# Design review: an antibody Fv against a Pseudomonadota methyltransferase family protein

The target is a methyltransferase family protein from Pseudomonadota, possibly a single domain of it.

Target sequence: MAIPAASEWVRRWAHLVPRDGVVLDVACGSGRHVRWFAQRNHSVVALDRDAQALAALAELPTVRIVHADLEPDEDSAAWPFEAHQRFAAVVVTQYLHRPLFDDLTEALAPGGVLLYETFAQGHETLGRPSNPRFLLRSGELLEVARHAALRVVAFEDGFVAGPKPAFVQRLCAVRESGGDVRDRETGSYDGPTRYDLPGQSATIPV

Starting Fv, numbered sequentially along the heavy (H:) and light (L:) chains: VH: QVQLQESGPGLVKPSQTLSLTCSFSGFSFGTPAVRIGWIRQPSGKGLEWLAHINGSDKKYYNPSLKSRLTISKDTSKNQVSLKITSVTAADTAVYFCAHLGLNTGAFDYWGQGTLVTVSS VL: DIQMTQSTSSLSASVGDRVTITCRASQSIGIFLNWYQQKPGKAVKLLIYYTSNLQSGVPSRFSGSGSGTDYTLTISSLQQEDFATYFCQQWYSYPFTFGQGTKLEIK

The two are predicted to dock like this:
């Protein structure tokens, strides 16, 4: 059975994820991102309500499955992790449950990366999902990042023509681990973190 | 210049509700990354975490006390409040509010504490 | 609930001594342990987070170590101002719990 390819958004920004860090794939489905990160030497936590989908992923040696229903109802969330459990990346694709936003952002370890991509307002003109509950509002992921004090590295909110036409919103945001006044005072500060943008040439500043 | 200051009643009768207020300054309390918690210390004893609340109003309670605790915030006044219902002598303690670091799980700035005595 | 035990309630030492304060967790808590200092009449002060990371403004004579269930706070050369009670705290899981404290008295 064919597994869909990993998102171009996720692949574009994955270089920002701390090496050897644990990746959480939220509502992972068939596990396209689970498999993609596992092949690149990350431990992956695969979270979904579909036990059958998770069973197929459990055989991967660096993957842990978590079977949980995150949506006890439309207005609440059930987060299945302990206080200390933090992730080098939190990956959310084609999934939207707004009561989880604080859980998702709080789950980032220092230096951790939130990669979020799902359908946005306008998509109801093309097909499913069409319910506004499953469609991001204009700039909504920017508000999520701002509320969580995350650094926004990249954001897109628009239309993609192919391979399947969609209105999508995409976020790459980081919980910065250094650079405040206290870090500078301890002598552990190596200057501001450089979040490399894909396609930049190393020869430009010469 | 983070500052936190507790205020409370000093003396509370058994079975009544204890109400505490934490006034703070030196940080913005509008984001989930900013958290303020309550910790208590009975005389000559250790510290006990009671509850904390973040800037998006998400609340966390010590399960052993959850049925008696209510934490709330008033962002316009830079205040966080804690209520403890049905108090007994076991609730006599110094009560602290503190800023809780999201990434460290550490209470990195504390108030001076306020003594509350439960006595008939 | 994870119990944090500081087996020594009181400890006496002289200025200049190397002092070690211990903390034991009832289960493995990894690096998710913090240390605090409490002096009479003063606000509690965070010393160490993540087992070994020194909080800003804390003198370098303080250090932390440990793993699994056993943790230590070390003062390499005790100073007069280090007279205080020291607490460990875990945040591996809720509820956050503290040790009962170790009072350090200077001879």
């Amino acid at each position: 059975m064919a597994i869909p390819a990993a998102s171009e958004w996720v692949r574009r920004w994955a270089h920002l994820v701390p090496r050897d860090g644990v990746v959480l794939d939220v509502a992972c489905g068939s596990g396209r991102h689970v498999r993609w990160f596992a092949q690149r030497n990350h431990s992956v936590v695969a979270l979904d309500r579909d036990a059958q989908a998770l069973a197929a992923l459990a055989e991967l040696p660096t993957v842990r499955i978590v079977h949980a229903d995150l949506e006890p109802d439309e207005d609440s969330a059930a987060w299945p992790f302990e206080a200390h459990q933090r992730f080098a990346a939190v990956v959310v694709t084609q999934y939207l449950h707004r009561p989880l936003f604080d859980d998702l952002t709080e789950a980032l370890a220092p230096g951790g990366v939130l990669l979020y991509e799902t359908f946005a307002q306008g998509h109801e003109t093309l097909g499913r999902p069409s319910n506004p509950r499953f469609l991001l509002r204009s700039g909504e992921l920017l508000e999520v990042a701002r509320h969580a004090a995350l650094r926004v590295v990249a954001f897109e909110d628009g239309f993609v023509a192919g391979p399947k036409p969609a209105f999508v919103q995409r976020l790459c945001a980081v919980r910065e681990s250094g650079g405040d006044v206290r870090d500078r005072e301890t002598g552990s500060y190596d200057g501001p973190t450089r979040y490399d943008l894909p396609g930049q040439s190393a020869t430009i500043p010469v | 210049q983070v500052q936190l200051q507790e205020s409370g009643p000093g003396l509370v009768k058994p079975s009544q509700t204890l109400s505490l207020t934490c006034s703070f300054s030196g940080f913005s309390f509008g984001t989930p990354a900013v958290r303020i918690g309550w910790i208590r210390q009975p005389s000559g004893k250790g510290l006990e975490w009671l509850a904390h609340i973040n800037g998006s109003d998400k609340k966390y309670y010590n399960p052993s006390l959850k049925s008696r605790l209510t934490i709330s915030k008033d962002t316009s006044k830079n205040q966080v409040s804690l209520k403890i219902t049905s108090v007994t002598a076991a609730d006599t303690a110094v009560y602290f509010c503190a800023h809780l670091g999201l990434n460290t799980g550490a209470f990195d700035y504390w108030g001076q504490g306020t003594l509350v005595t439960v006595s008939s | 609930d994870i119990q944090m035990t500081q087996s020594t309630s009181s400890l006496s030492a002289s200025v200049g001594d190397r002092v070690t304060i211990t903390c034991r967790a009832s289960q493995s808590i990894g690096i998710f342990l913090n240390w605090y200092q409490q002096k009479p009449g003063k606000a509690v002060k965070l010393l160490i987070y993540y087992t070994s990371n020194l909080q800003s403004g804390v003198p370098s004579r303080f250090s932390g170590s440990g793993s699994g269930t056993d943790y230590t706070l070390t003062i390499s050369s005790l100073q007069q101002e280090d007279f205080a009670t020291y607490f460990c705290q875990q945040w591996y899981s809720y509820p956050f719990t503290f040790g009962q404290g170790t009072k350090l008295e200077i001879k």

Every structure and every effect on binding below is a model's call on the interface, computed rather than measured.

## Trial 1: H:F29→Y

Applied to the starting binder, H:F29→Y is predicted to be beneficial for binding. The phenylalanine in CDR-H1 has no stable contact with the target, whereas the tyrosine rests against target A149. Elsewhere, H:A33 meets target H147 and H:N103 hydrogen-bonds to the backbone of target E176, while H:Y60 loses its bond to target E106. Since the mutation adds only a hydroxyl, the benefit may come partly from the loops settling differently. This variant becomes the running best.

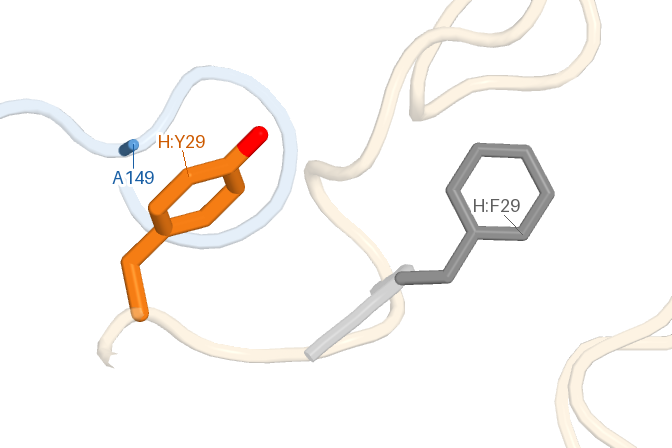
H:F29→Y beside target A149, with the old binder laid onto the new pose, the old side chain gray, the new one orange and the target blue. Only one of the repeated predictions is pictured each time, with dashes for its possible hydrogen bonds; the text follows the consensus of the predictions, so the two can differ.

## Trial 2: L:Y94→M

Should L:Y94→M be adopted, the target is expected to be held about equally tightly. The CDR-L3 tyrosine lies against target A83, while methionine only grazes target E82. L:F96 picks up contact with A83, and H:S56 and H:Y60 gain hydrogen bonds to target D102 and E106, which may offset the missing ring. The running best keeps L:Y94.

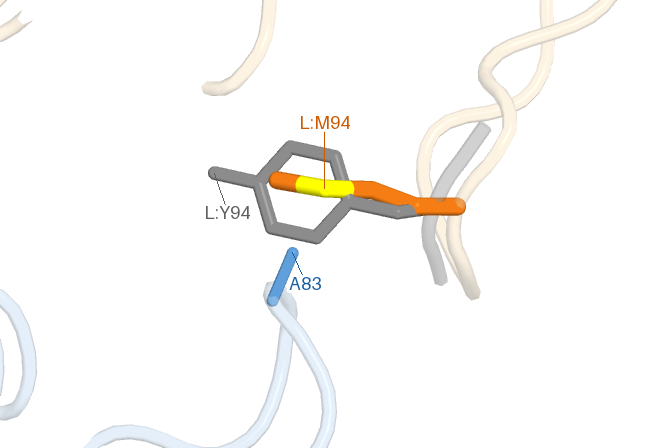
L:Y94→M with target A83.

## Trial 3: H:Y29→P

Per the model, H:Y29→P probably impairs recognition of the target. Proline gives up the tyrosine's contact with target A149, and the binder shifts. H:A33 also leaves A149, and H:N103 loses its bond to the backbone of target E176. Proline lacks both the reach of an aromatic ring and a backbone NH, so it may reshape CDR-H1 as well as remove a contact. H:Y29 stays.

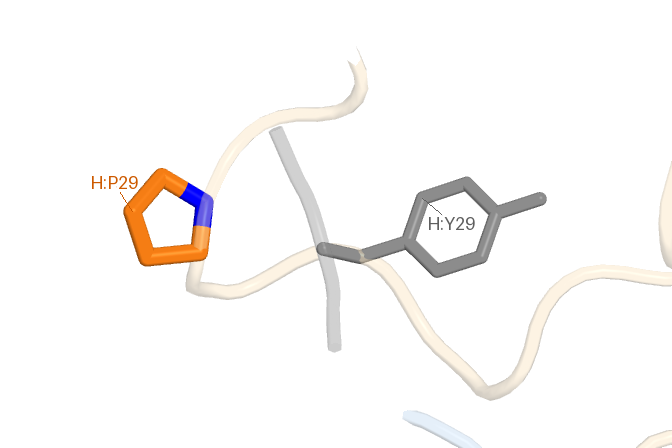
H:Y29→P, with the old binder laid onto the new pose and no target residue near enough to draw.

## Trial 4: H:G105→D

With H:G105→D introduced, the predicted affinity for the target rises. The CDR-H3 glycine makes no lasting contact, but aspartate forms a salt bridge with target R86. L:W91 also comes against R86, and H:S56 and H:Y60 gain hydrogen bonds to target D102 and E106, while H:N103 loses its packing against target R175.

The same hydrogen bonds appear in trial 2 without a net benefit, so giving R86 a negative partner is the likelier source of the gain. The mutation is carried forward.

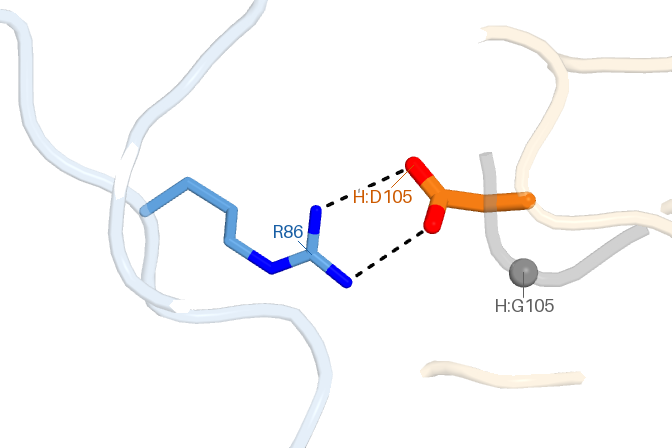
H:G105→D with target R86.

## Trial 5: H:Y60→R, L:Y94→T and L:F96→S

Together, H:Y60→R, L:Y94→T and L:F96→S are likely a large setback for predicted binding. In the running best, H:Y60 in CDR-H2 hydrogen-bonds to target E106, and the two CDR-L3 rings cover target A83. The variant cannot be placed reliably, so its contacts are unknown.

Removing both rings may leave A83 without the backup seen in trial 2, but no one mutation can be singled out. None is kept.

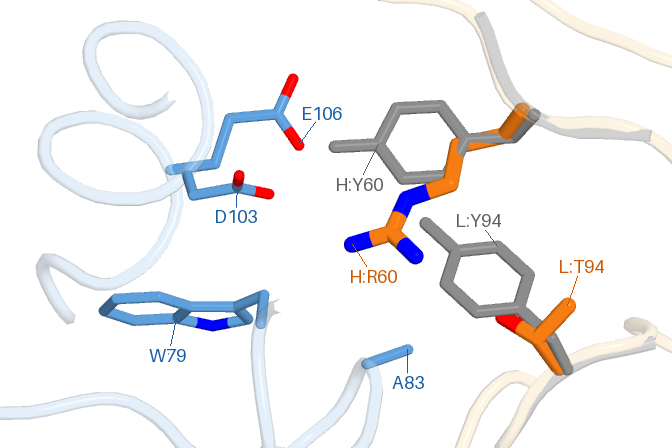
H:Y60→R and L:Y94→T laid onto the earlier design's pose, with target W79, A83, D103 and E106.

## Trial 6: H:K58→F, L:F32→H and L:Y92→I

As a variant of the running best, the design with H:K58→F, L:F32→H and L:Y92→I is predicted to be a far weaker binder. Beforehand, H:K58 in CDR-H2 pairs with target D103 and contacts target D102. L:F32 in CDR-L1 and L:Y92 in CDR-L3 both sit against target H84, which L:Y92 also hydrogen-bonds.

Afterwards the binder is modelled on a different surface, with H:F58 against target L54, A55 and I65, L:H32 against target T62, and L:I92 skimming target P61 and T62. The salt bridge from H:R35 to target E106 is gone too. Disturbing the acidic patch and the H84 contacts at once plausibly costs the original site, though each mutation's share is unknown. All three are dropped.

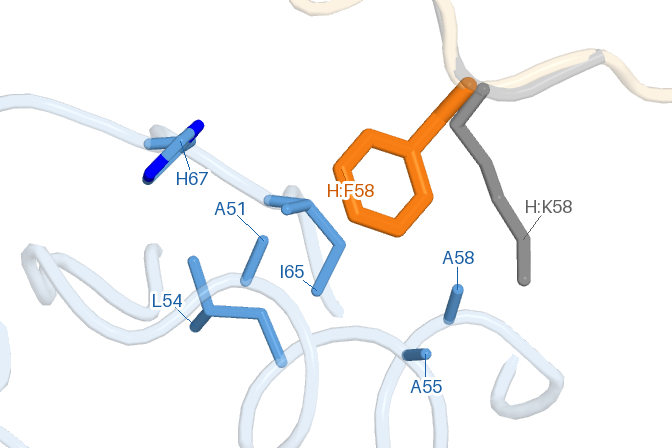
H:K58→F with target A51, L54, A55, A58, I65 and H67, the old binder laid onto the new pose.

## Trial 7: L:Y92→L

On its own, L:Y92→L is predicted to be highly detrimental to binding. Leucine still touches target H84 and bonds to it through its own backbone, but the backbone-to-backbone hydrogen bond disappears. The heavy chain suffers as well: H:P32 leaves target R146, H:R35 loses its bridge to target E106, and H:K58 loses its backbone bond to target D102.

The flat aromatic ring may hold CDR-L3 in register with H84 in a way that branched leucine cannot. L:Y92 is retained.

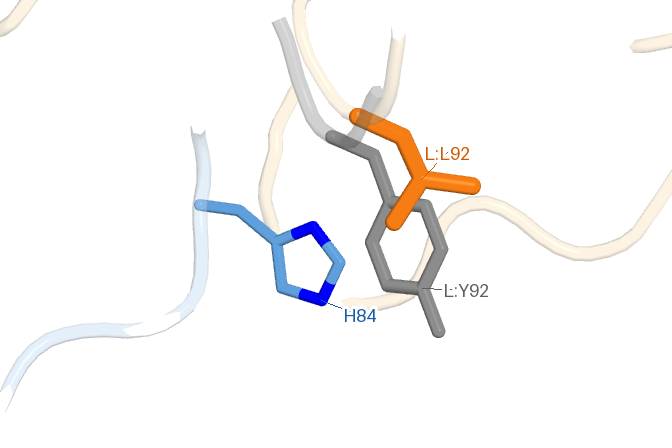
L:Y92→L with target H84.

## Trial 8: H:G30→N, H:G55→A and L:W91→F

Should H:G30→N, H:G55→A and L:W91→F be adopted, the target is expected to be held more tightly. In CDR-H1, the backbone of H:N30 bonds to target R146, where glycine has no stable contact. In CDR-H2, glycine brushes target D102 and H147, and H:A55 only H147. In CDR-L3, the tryptophan's packing against target A83, H84 and R86 gives way to a light touch on A83 and H84.

The pose adjusts, bringing H:A33 into a backbone-to-backbone bond with target H147, H:L102 against target A148, and the H:N103 backbone into a bond with target R175. H:P32 releases R146 and H147, and H:A33 releases A148. Replacing glycines may stiffen the loops, and a smaller ring may let the Fv reseat, but the credit belongs to the set. All three enter the running best.

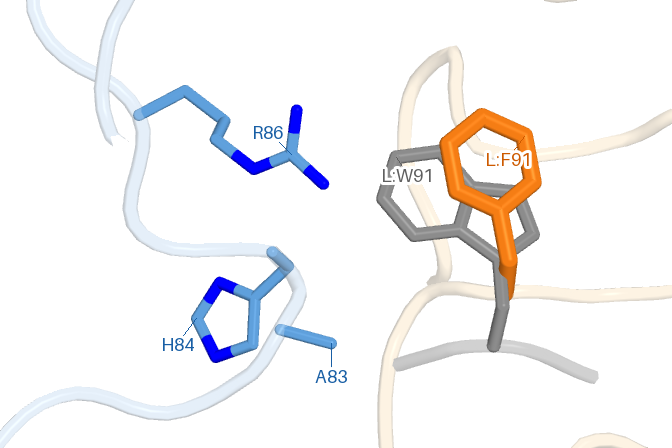
L:W91→F with target A83, H84 and R86.

## Trial 9: H:T31→E, H:R35→Y and L:S52→E

Per the model, combining H:T31→E, H:R35→Y and L:S52→E probably impairs recognition. In CDR-H1, H:E31 only grazes target R146, as threonine does, and H:Y35 replaces the salt bridge to target E106 with a hydrogen bond and packing. In CDR-L2, L:E52 forms a salt bridge with target R184 from a previously idle position. H:Y60 also bonds to E106.

The added contacts do not bring a better result. Losing the positive charge beside E106 may outweigh them, though this trial does not isolate that change. The running best stands.

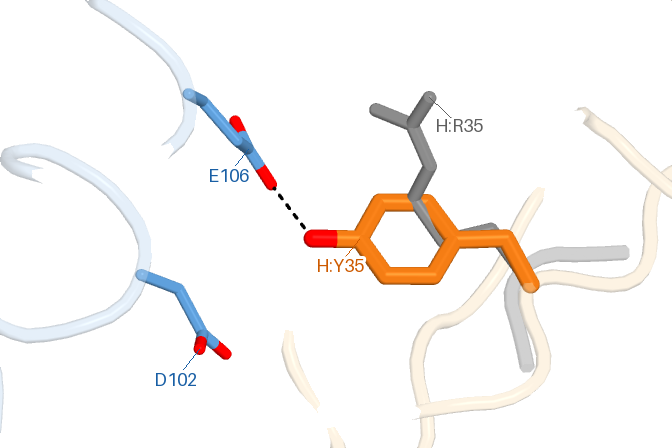
H:R35→Y with target D102 and E106.

## Trial 10: L:Y50→L

With L:Y50→L introduced, the computed affinity falls sharply. The CDR-L2 tyrosine hydrogen-bonds to target R86 and lies against target P110, and leucine does neither. The binder moves, gaining CDR-H1 contacts with target H147 and A149 but losing the H:N30 bond to target R146, the H:A33 packing on H147 and the H:R35 bridge to target E106. A ring tipped with a hydroxyl seems to suit this partly charged, partly nonpolar spot and to steady the whole pose. L:Y50 stays.

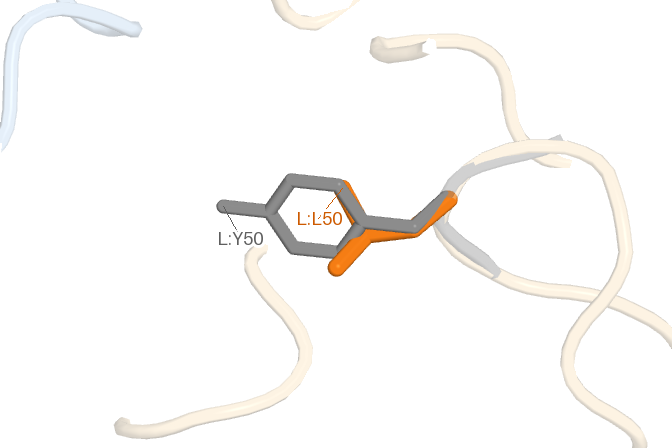
L:Y50→L, with the old binder laid onto the new pose and no target residue within drawing range.

## Trial 11: L:N53→S

L:N53→S is likely a wash for predicted binding. Neither residue at this CDR-L2 position keeps up a contact with the target, so exchanging one small polar side chain for another presumably matters little. The mutation is not carried forward.

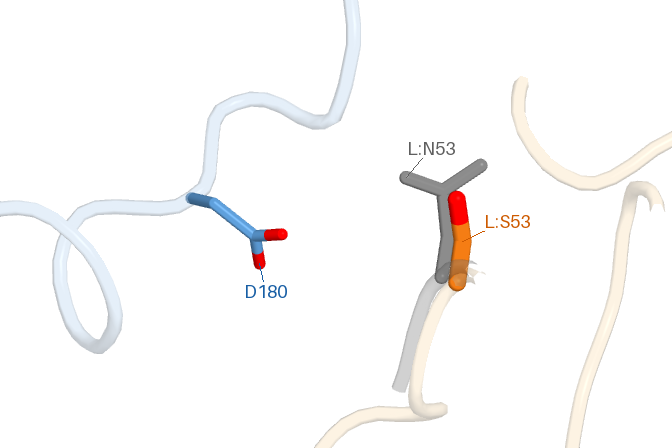
L:N53→S with target D180.

## Trial 12: H:V34→I

As a variant of the running best, H:V34→I is modelled as a roughly equally effective binder. Although this CDR-H1 position lies between the contacting residues H:A33 and H:R35, neither valine nor isoleucine engages the target. The extra carbon appears to be tolerated without benefit, and H:V34 remains.

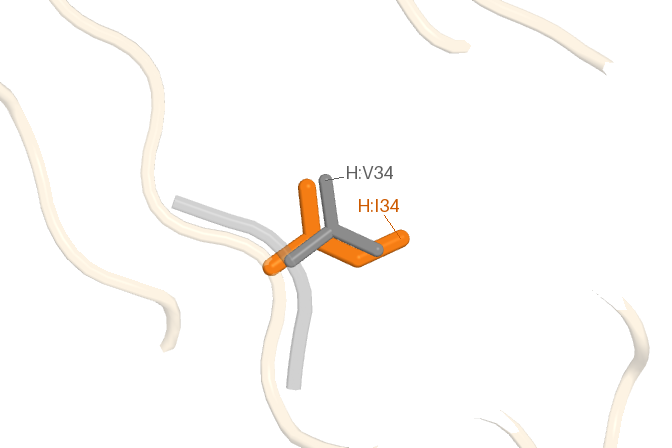
H:V34→I, with no target residue close enough to show.

## Trial 13: L:F32→K

Applied to this binder, L:F32→K is predicted to be severely detrimental. The CDR-L1 phenylalanine lies against target H84 and R86, and with lysine no dependable binding arrangement emerges. A likely reason is that lysine removes a flat packing surface while bringing positive charge near R86. L:F32 is kept.

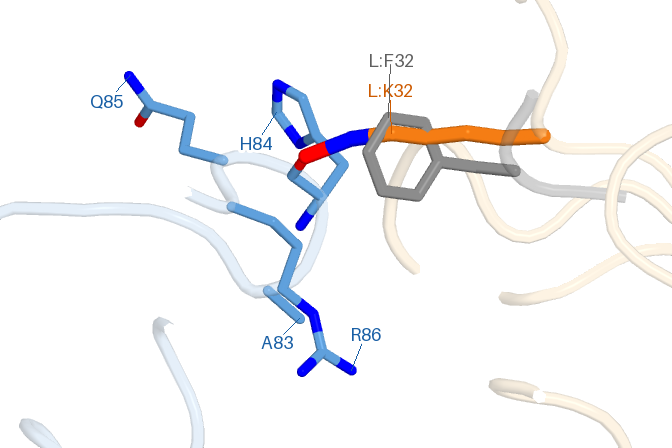
L:F32→K with target A83, H84, Q85 and R86.

## Trial 14: L:Y94→R

Should L:Y94→R be adopted, the predicted hold on the target stays about the same. The tyrosine's packing against target A83 becomes glancing contact with target F81, E82 and A83, and L:F96 again steps in against A83. As with methionine, the neighbouring ring may cover the loss. The running best is unchanged.

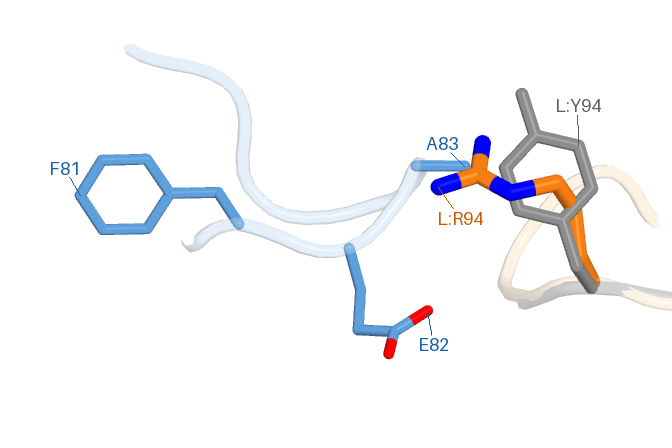
L:Y94→R with target F81, E82 and A83.

## Trial 15: L:F32→Y

Per the model, L:F32→Y probably leaves recognition intact. Tyrosine preserves the packing against target H84 and R86 and adds a hydrogen bond to the H84 backbone, with no clear gain. Set beside the lysine result, this suggests that the aromatic ring matters and the hydroxyl is optional. The mutation is not adopted.

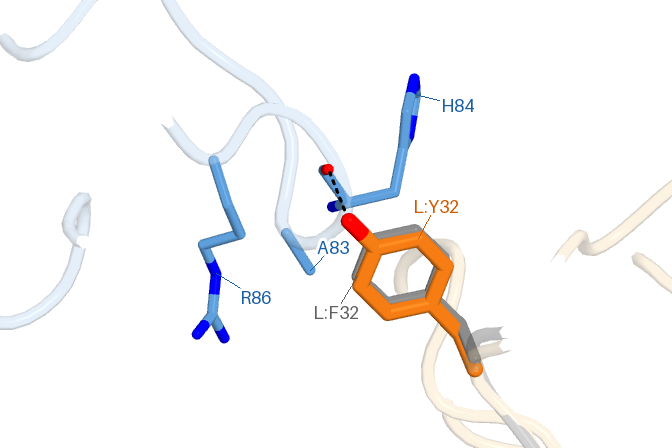
L:F32→Y with target A83, H84 and R86.

## The final design

The best design overall comes from trial 8 and is predicted to bind far better than the start. It carries H:F29→Y, H:G30→N, H:G55→A, H:G105→D and L:W91→F.

Final sequence: VH: QVQLQESGPGLVKPSQTLSLTCSFSGFSYNTPAVRIGWIRQPSGKGLEWLAHINASDKKYYNPSLKSRLTISKDTSKNQVSLKITSVTAADTAVYFCAHLGLNTDAFDYWGQGTLVTVSS VL: DIQMTQSTSSLSASVGDRVTITCRASQSIGIFLNWYQQKPGKAVKLLIYYTSNLQSGVPSRFSGSGSGTDYTLTISSLQQEDFATYFCQQFYSYPFTFGQGTKLEIK

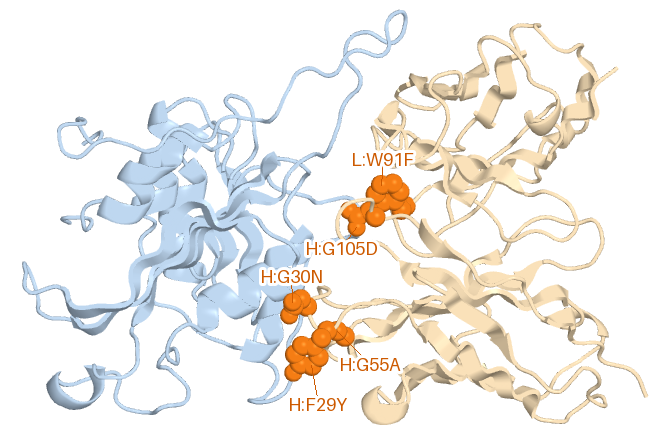
The whole final complex, with the target pale blue, the binder pale orange and side chains that differ from the start as orange spheres.

## What this target wants from a binder

The predictions favor light-chain aromatics around target H84 and R86: tyrosine at L:92, tyrosine at L:50, and phenylalanine or tyrosine at L:32. Leucine at L:50 or L:92 and lysine at L:32 each carry a large predicted cost.

They also favor matched charges. Aspartate at H:105 helps as a single mutation, and in the final model it bridges to target R86 and R175. On the target's acidic helix, H:R35 pairs with E106 and H:K58 with D103, supported by hydrogen bonds from H:N54 and H:S56. The case for those two positive charges is less direct, since each is replaced only alongside other mutations.

Along target R146 to A149, the final model relies on backbone hydrogen bonds from H:N30 and H:A33 and on nonpolar packing from H:P32, H:A33 and H:L102. Tyrosine is the preferred residue of those tried at H:29, although its A149 contact does not persist in the final pose. H:N30, H:A55 and L:F91 are supported only as a group.

There is modelled room for conservative change at H:34 and L:53, and for methionine or arginine at L:94 with L:F96 present. The predictions argue against proline at H:29, against stripping the rings around H84 and R86, and, more tentatively, against giving up the positive charges that face D103 and E106.